The binder covers a patch where the target's helices give way to loops, bringing together the N-terminus, a mid-chain turn and a proline-rich stretch near the C-terminus. The target is a carrier domain-containing protein from Actinomycetes, possibly just one domain of it, and the binder is a 119-residue nanobody.

Target sequence: MDITEVIREFVVTEYLPDTPADELEVDYDLFRNGVVNSLDLLRLISWLKDQFGIPVDELDIVPENFRTVAAIRDFVESALPAPAERTLS

Starting nanobody: QVQLVESGGGVVQPGRSLRLSCAASGFTFSSYIMGWYRQAPGKQRELVAYIFVGGIATRYADSVKGRFTISRDNSKNTMYLQMNSLKPEDTAVYYCARIDLRRRMPDYWGQGTQVTVSS

Predicted structure:
């Protein structure tokens, strides 16, 4: 599954169990619409570490990183190496 | 003592399949994002795919999406690349890589395995 699909499935399973995952838009505001709250962030952070291996303890994580599925995806992708093969030589 | 050893390369006709393996040792395999890269003659080494520690989340280069499948078996310390519908453009040396997320780059490479797709 790609990164976005994995995130979408988790959010739906944990917080929107009656919603098909493909109906959750990537820009849907999870805080404004009451899907997740600040207590849920600890679970989301732990899940990111377990699923993606992101060094969450070493990153500056703010609530905005979790506002939408797209924001969570962008956070995960920002931790990856660039896809380009640019060498420093 | 980090070691990554690729296998499964060969010469095949276009449209055929190959499965690559990467045997890992000398580190906690299950704790690392792993990747496949490839380098064609005269070109820079490029990403083929990443697989995350959980083995579910993956990311592919656009050129291989839908044809290649990365997977891992953490109990065997092994990563795989299933390559279907091979094209001459897939001809390259394929490398297994361990990803260092702190530096956002691979930190260890295998020696590579040659894949040649010729008509």
């Amino acid at each position: 599954m790609d990164i976005t699909e994995v995130i979408r499935e988790f959010v739906v399973t944990e917080y929107l169990p009656d919603t098909p995952a493909d109906e959750l838009e990537v820009d849907y505001d999870l805080f404004r619409n009451g899907v997740v709250n600040s207590l849920d962030l600890l679970r989301l952070i732990s899940w990111l570490k377990d699923q993606f291996g992101i060094p969450v303890d070493e990153l500056d994580i703010v609530p905005e990183n979790f506002r939408t599925v797209a924001a969570i995806r962008d956070f995960v992708e920002s931790a990856l190496p660039a896809p380009a093969e640019r060498t420093l030589s | 003592q980090v070691q990554l050893v690729e296998s499964g390369g060969g010469v095949v006709q276009p449209g055929r399949s190959l499965r690559l393996s990467c045997a890992a040792s000398g580190f906690t395999f299950s704790s690392y994002i792993m990747g496949w890269y490839r380098q064609a003659p005269g070109k820079q080494r490029e990403l083929v795919a990443y697989i995350f520690v959980g083995g579910i989340a993956t990311r592919y280069a656009d050129s291989v999406k839908g044809r290649f499948t990365i997977s891992r078996d953490n109990s065997k310390n092994t990563m795989y690349l299933q390559m279907n519908s091979l094209k001459p453009e897939d001809t390259a040396v394929y490398y297994c890589a361990r990803i260092d997320l702190r530096r956002r780059m691979p930190d260890y490479w295998g020696q590579g395995t040659q894949v040649t797709v010729s008509s």

Residues are numbered sequentially along each chain, not by an antibody scheme. At the start, the binder's CDR2 lies against target I3, F52, V76 and L80, while CDR3 reaches the target's P55 loop and S78 to P81 stretch. All structures here are modeled, so every effect on binding is a prediction.

## Round 1: R104Y

Binder R104, in CDR3, hydrogen-bonds to the backbone of target S78 and L80. Replacing it with tyrosine is predicted to be harmful, and the starting design remains the current lead. The variant cannot be placed reliably on the target, so its contacts offer no explanation.

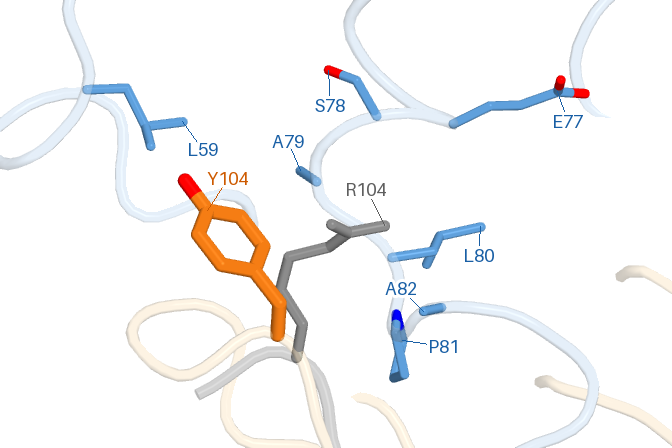
R104Y near target S78 to A82, with the old side chain gray, the new one orange and target residues blue. Only one of the repeated predictions is pictured each time, with dashes for its possible hydrogen bonds; some don't hold up in repeat predictions, and the text doesn't count them.

## Round 2: T58D

Aspartate replaces binder T58, a CDR2 residue that hydrogen-bonds to the backbone of target M1. The variant scores above the start and becomes the current lead.

The binder shifts, and D58 now rests on target I3 and L80. Binder I33 gains contact with target L80, I56 with target V6, and R59 with the backbone of target E77, while binder A57 and L101 lose target F52 and L80, respectively. The new seating probably outweighs the cost of placing D58 near the similarly charged target E77.

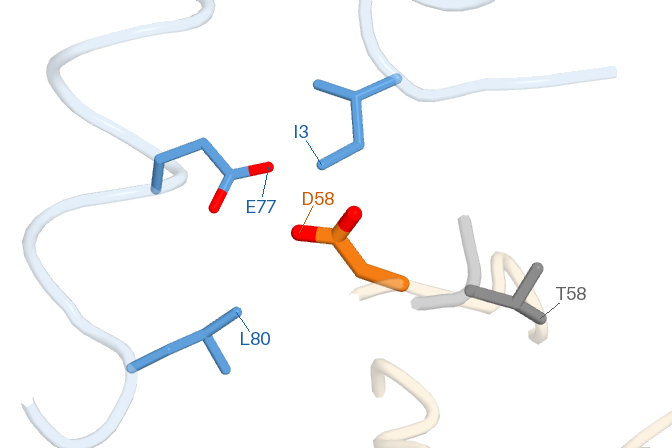
T58D with target I3, E77 and L80, the old binder overlaid on the new pose.

## Round 3: V53A

This mutation trims binder V53, which lies against target F52 and G53. It is expected to reduce affinity and is not kept. A53 still touches target F52 and forms a backbone hydrogen bond with it, but loses target G53, and binder D58 loses target I3. Alanine may be too small to cover this helix end.

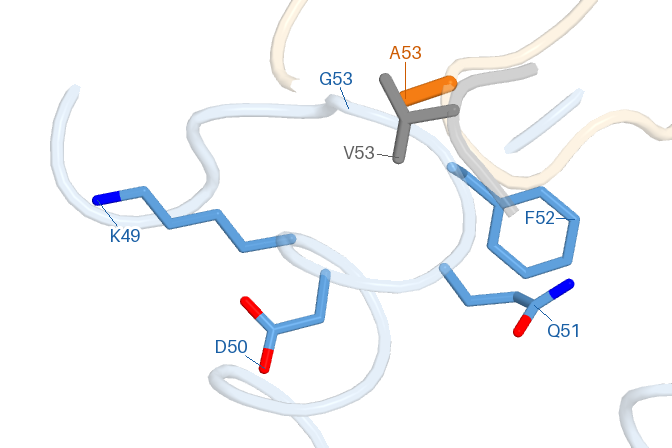
V53A beside target K49 to G53.

## Round 4: I99M

Binder I99, in CDR3, sits against target P81. With methionine here, the design is inferior to the current lead by the score. M99 touches the same proline, so the contacts do not explain the drop, though a more flexible side chain may cost more to hold in place.

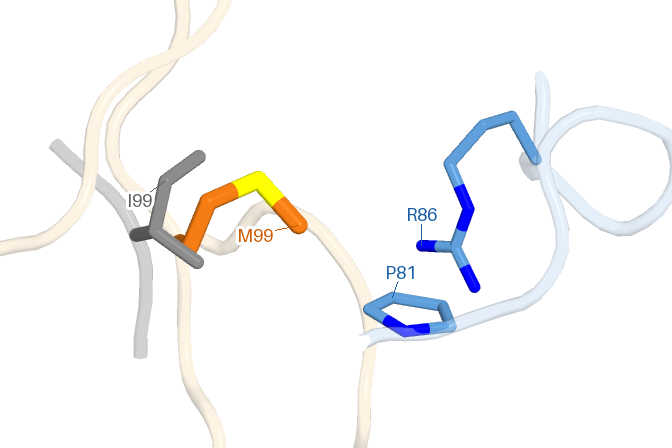
I99M with target P81 and R86.

## Round 5: R104Y

Tyrosine now replaces binder R104 in the T58D background, where the arginine hydrogen-bonds to the backbone of target S78. The variant scores far below the current lead. Again no dependable binding geometry emerges, and loss of that hydrogen bond is only a plausible cause.

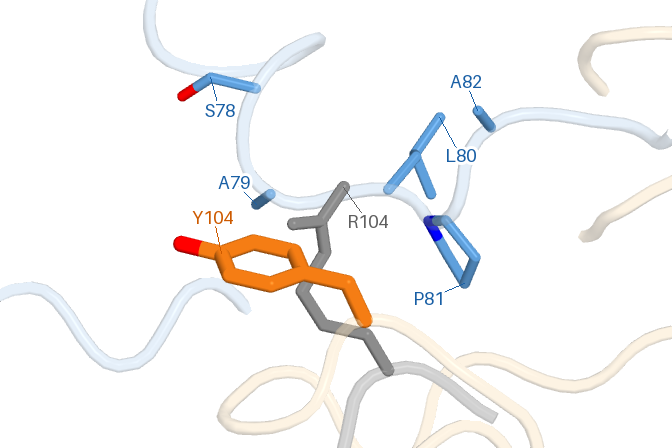
R104Y alongside target S78 to A82.

## Round 6: F52N

Binder F52, in CDR2, nestles among target I3, F52, V76 and L80. Changing it to asparagine is predicted to be very harmful. The modeled complex becomes uncertain, probably because a small polar amide cannot replace an aromatic ring in this hydrophobic cluster.

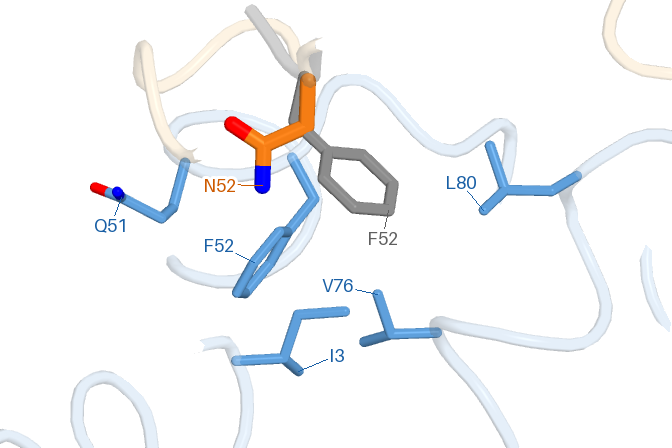
F52N overlaid on the earlier design's pose, with target I3, F52, V76 and L80.

## Round 7: R104W

Tryptophan takes the place of binder R104, the hydrogen-bond partner of the target S78 backbone. This is expected to reduce affinity sharply. There is no trustworthy placement to inspect, but together with tyrosine it suggests that bulky rings fit poorly along this exposed backbone.

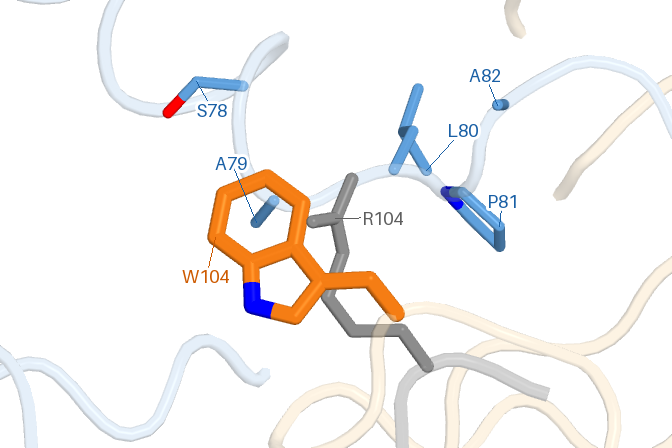
R104W next to target S78 to A82.

## Round 8: R104N

Binder R104, bonded to the target S78 backbone, becomes a shorter, neutral asparagine. By the score, the result is far inferior to the current lead. N104 touches target P81 and makes no bond to S78. Polarity alone seems insufficient when the donor group does not meet that backbone.

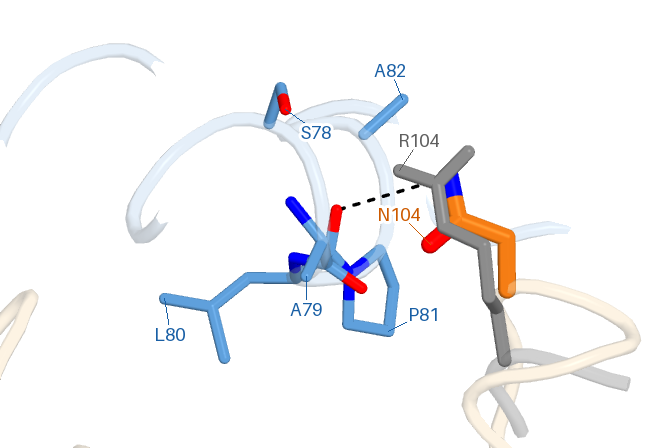
R104N with target S78 to A82, including P81.

## Round 9: R104K

Lysine preserves the positive charge of binder R104, which donates a hydrogen bond to the target S78 backbone. The swap is predicted to be harmless, with no clear gain, so the current lead keeps arginine. K104 retains the bond and also touches target A79 and P81. The preserved bond probably explains the tolerance.

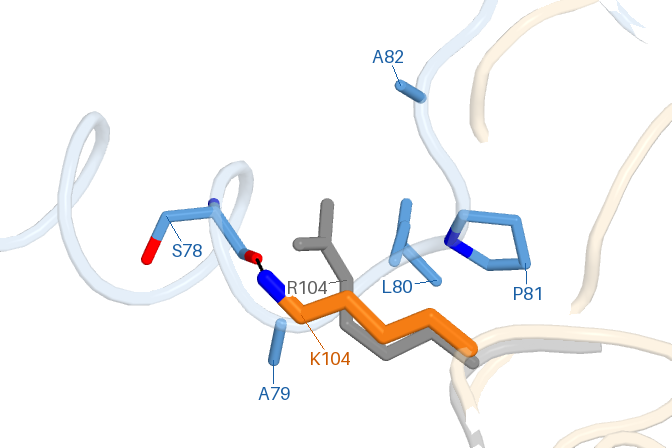
R104K with target S78, A79, L80 and P81.

## Round 10: Y50I

Binder Y50, in CDR2, spans target L80 and P81. The isoleucine variant scores below the current lead. I50 keeps only the L80 contact, and binder I33 loses its own contact with that leucine, although binder R59 gains target P83. The broad ring likely covers the leucine and proline better than a compact, branched chain.

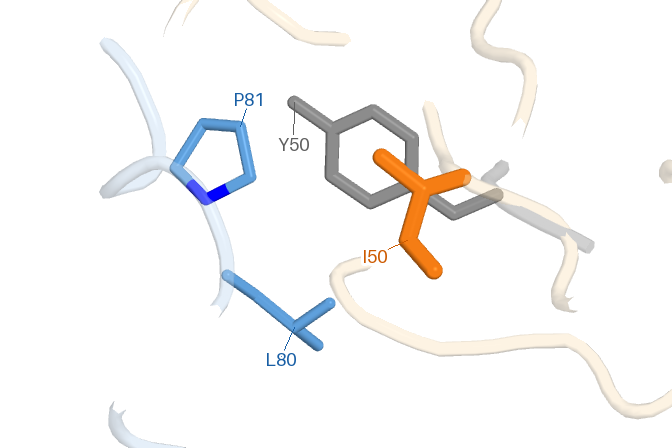
Y50I against target L80 and P81.

## Round 11: R59I

Binder R59 forms a salt bridge with target E77, hydrogen-bonds to the backbone of target E77 and P81, and leans on target L80. Substituting isoleucine is predicted to be strongly harmful. I59 touches only target I3. Binder D58 no longer sits near the like charge of target E77, but that relief apparently cannot repay the loss of the arginine's polar network.

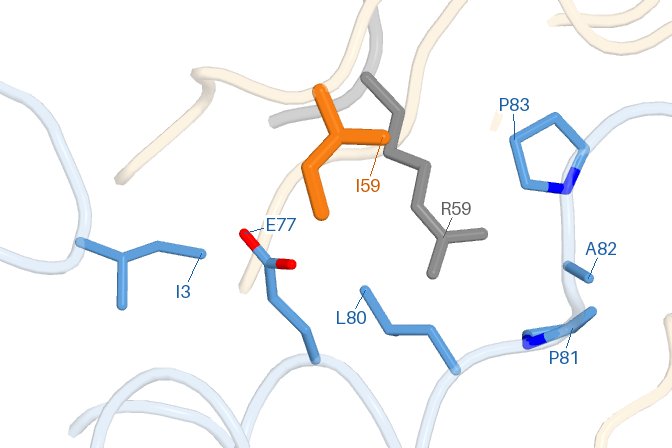
R59I with target I3, E77 and L80 to P83.

## Round 12: R104P

Proline replaces binder R104 and its side-chain link to the target S78 backbone. The design scores far below the current lead. P104 rests on target L80 and P81, and binder R59 picks up target P83. These nonpolar contacts seem a poor trade for the hydrogen bond, and proline may also constrain CDR3.

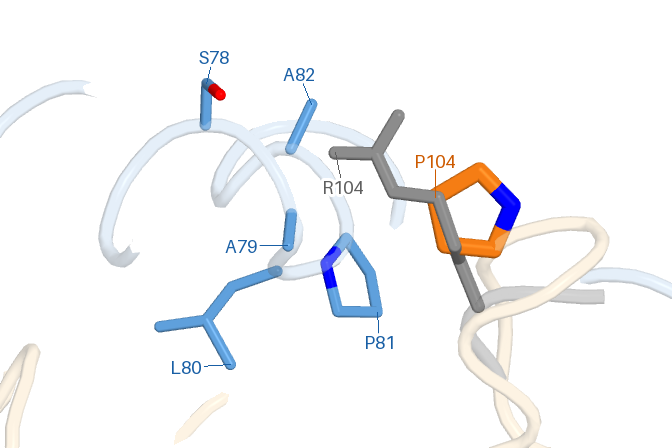
R104P beside target S78 to A82.

## Round 13: L101G

This mutation removes the side chain of binder L101, which contacts target I54 and P55. It is predicted to be helpful and joins T58D in the current lead.

G101 only grazes target P55 and A79, but binder V53 gains contact with target Q51, and binder R104 settles against target S78. Less bulk, or greater backbone freedom, may let the surrounding residues sit more closely.

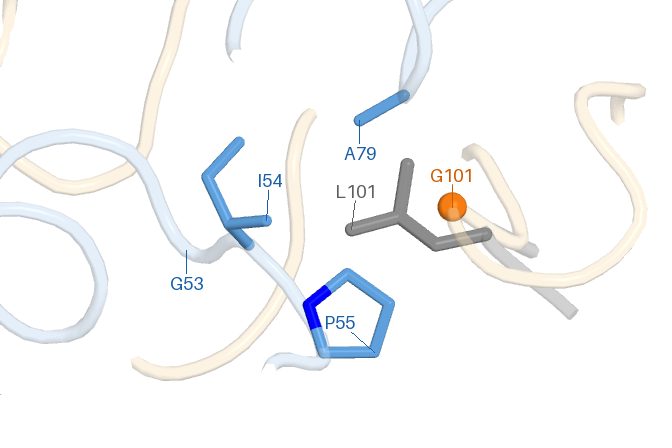
L101G with target G53, I54, P55 and A79.

## Round 14: I56V

Binder I56, in CDR2, touches target V6 and F52, and valine shortens it by one carbon. The change is expected to enhance affinity and is carried into the current lead. V56 keeps both contacts and adds target D2 and I3, suggesting that the smaller side chain fits more snugly against the target's N-terminus.

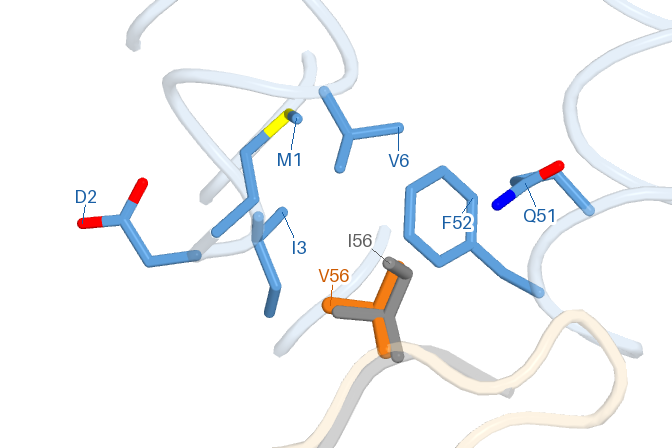
I56V among target D2, I3, V6 and F52.

## Round 15: D58S

Serine replaces binder D58, which lies on target I3 and L80 close to the negative charge of target E77. The variant is far inferior by the score, and its position on the target is uncertain. Despite the apparent repulsion, aspartate may support the shifted seating in a way that serine and the original threonine do not.

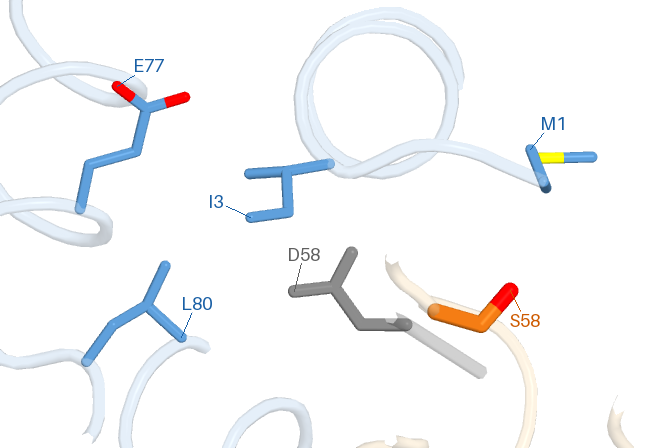
D58S with target M1, I3, E77 and L80.

## Round 16: R104S

Binder R104 now both touches target S78 and hydrogen-bonds to its backbone. A serine here scores about level with the current lead, which stays unchanged. S104 keeps the hydrogen bond, while binder V56 loses target V6. In this background at least, the bond appears to matter more than length or positive charge.

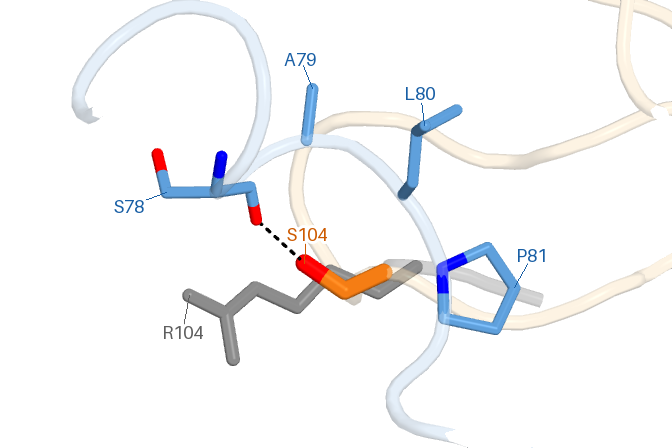
R104S near target S78 to P81.

## Round 17: V53N

Binder V53, resting on target F52 and G53, becomes a polar asparagine. This is expected to reduce affinity greatly. N53 contacts target F52 but, like alanine, misses G53. Both results suggest that this turn is better covered by a branched nonpolar side chain.

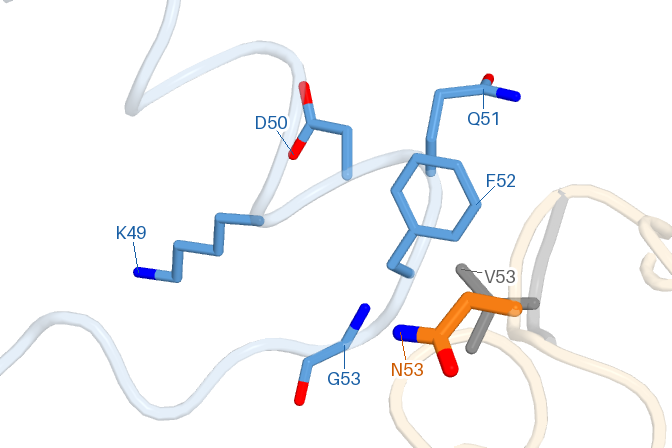
V53N alongside target K49 to G53.

## Round 18: R104G

Glycine strips binder R104 of the side chain that touches and hydrogen-bonds to target S78. The mutation is predicted to be very harmful. The model yields no reliable arrangement of the complex. Unlike serine, glycine has no side-chain donor, and it may also loosen the loop.

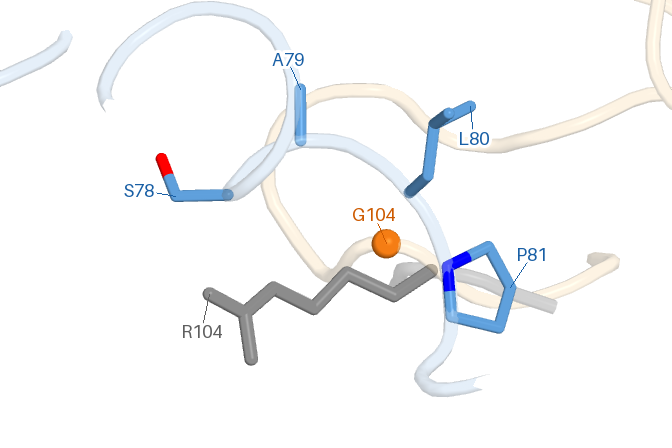
R104G with target S78, A79, L80 and P81.

## Round 19: R102E

Glutamate reverses the charge of binder R102, which lies against target P55 and forms a salt bridge with target D57. The reversal is predicted to be harmless but no improvement, so arginine stays. E102 keeps the P55 contact and loses the salt bridge, which therefore probably contributes little.

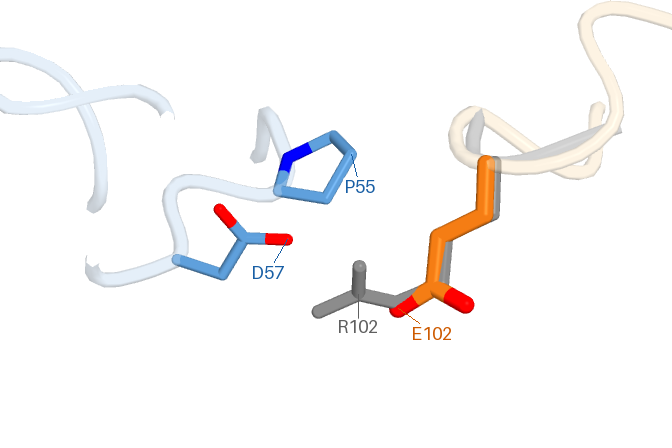
R102E with target P55 and D57.

## What the predictions favor

The best design overall carries I56V/T58D/L101G. It scores far above the start, and its interface is modeled with confidence.

Final nanobody: QVQLVESGGGVVQPGRSLRLSCAASGFTFSSYIMGWYRQAPGKQRELVAYIFVGGVADRYADSVKGRFTISRDNSKNTMYLQMNSLKPEDTAVYYCARIDGRRRMPDYWGQGTQVTVSS

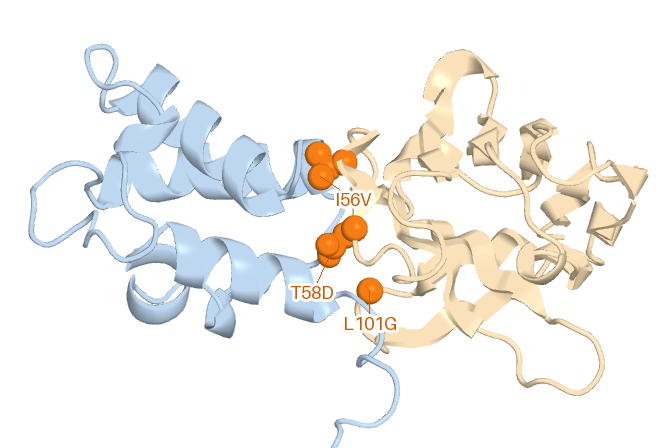
The final complex, with the target pale blue, the binder pale orange and the side chains changed by I56V/T58D/L101G as orange spheres.

The predictions favor a binder whose CDR2 covers the hydrophobic cluster of target I3, F52, V76 and L80. That calls for aromatic rings at binder 52, in the cluster itself, and at binder 50, across target L80 and P81. Compact, branched nonpolar residues complete the cover: valine at binder 53 and 56, and isoleucine at binder 99 against target P81.

Two polar anchors also appear important. Binder R59 pairs with target E77 and the nearby backbone, and binder 104 needs a side chain that hydrogen-bonds to the backbone of target S78, as arginine, lysine and serine do in the models. Aspartate at binder 58 and glycine at binder 101 are favored too, probably for how they let the rest of the interface settle. The charge at binder 102 seems to matter little.

The predictions argue against asparagine at binder 52 or 53, alanine at 53, isoleucine at 50 or 59, and methionine at 99. At binder 104 they disfavor tyrosine, tryptophan, asparagine, proline and glycine. They also warn against judging a residue by one contact: binder D58 sits beside a like charge, yet replacing it with serine is expected to cost a great deal of affinity.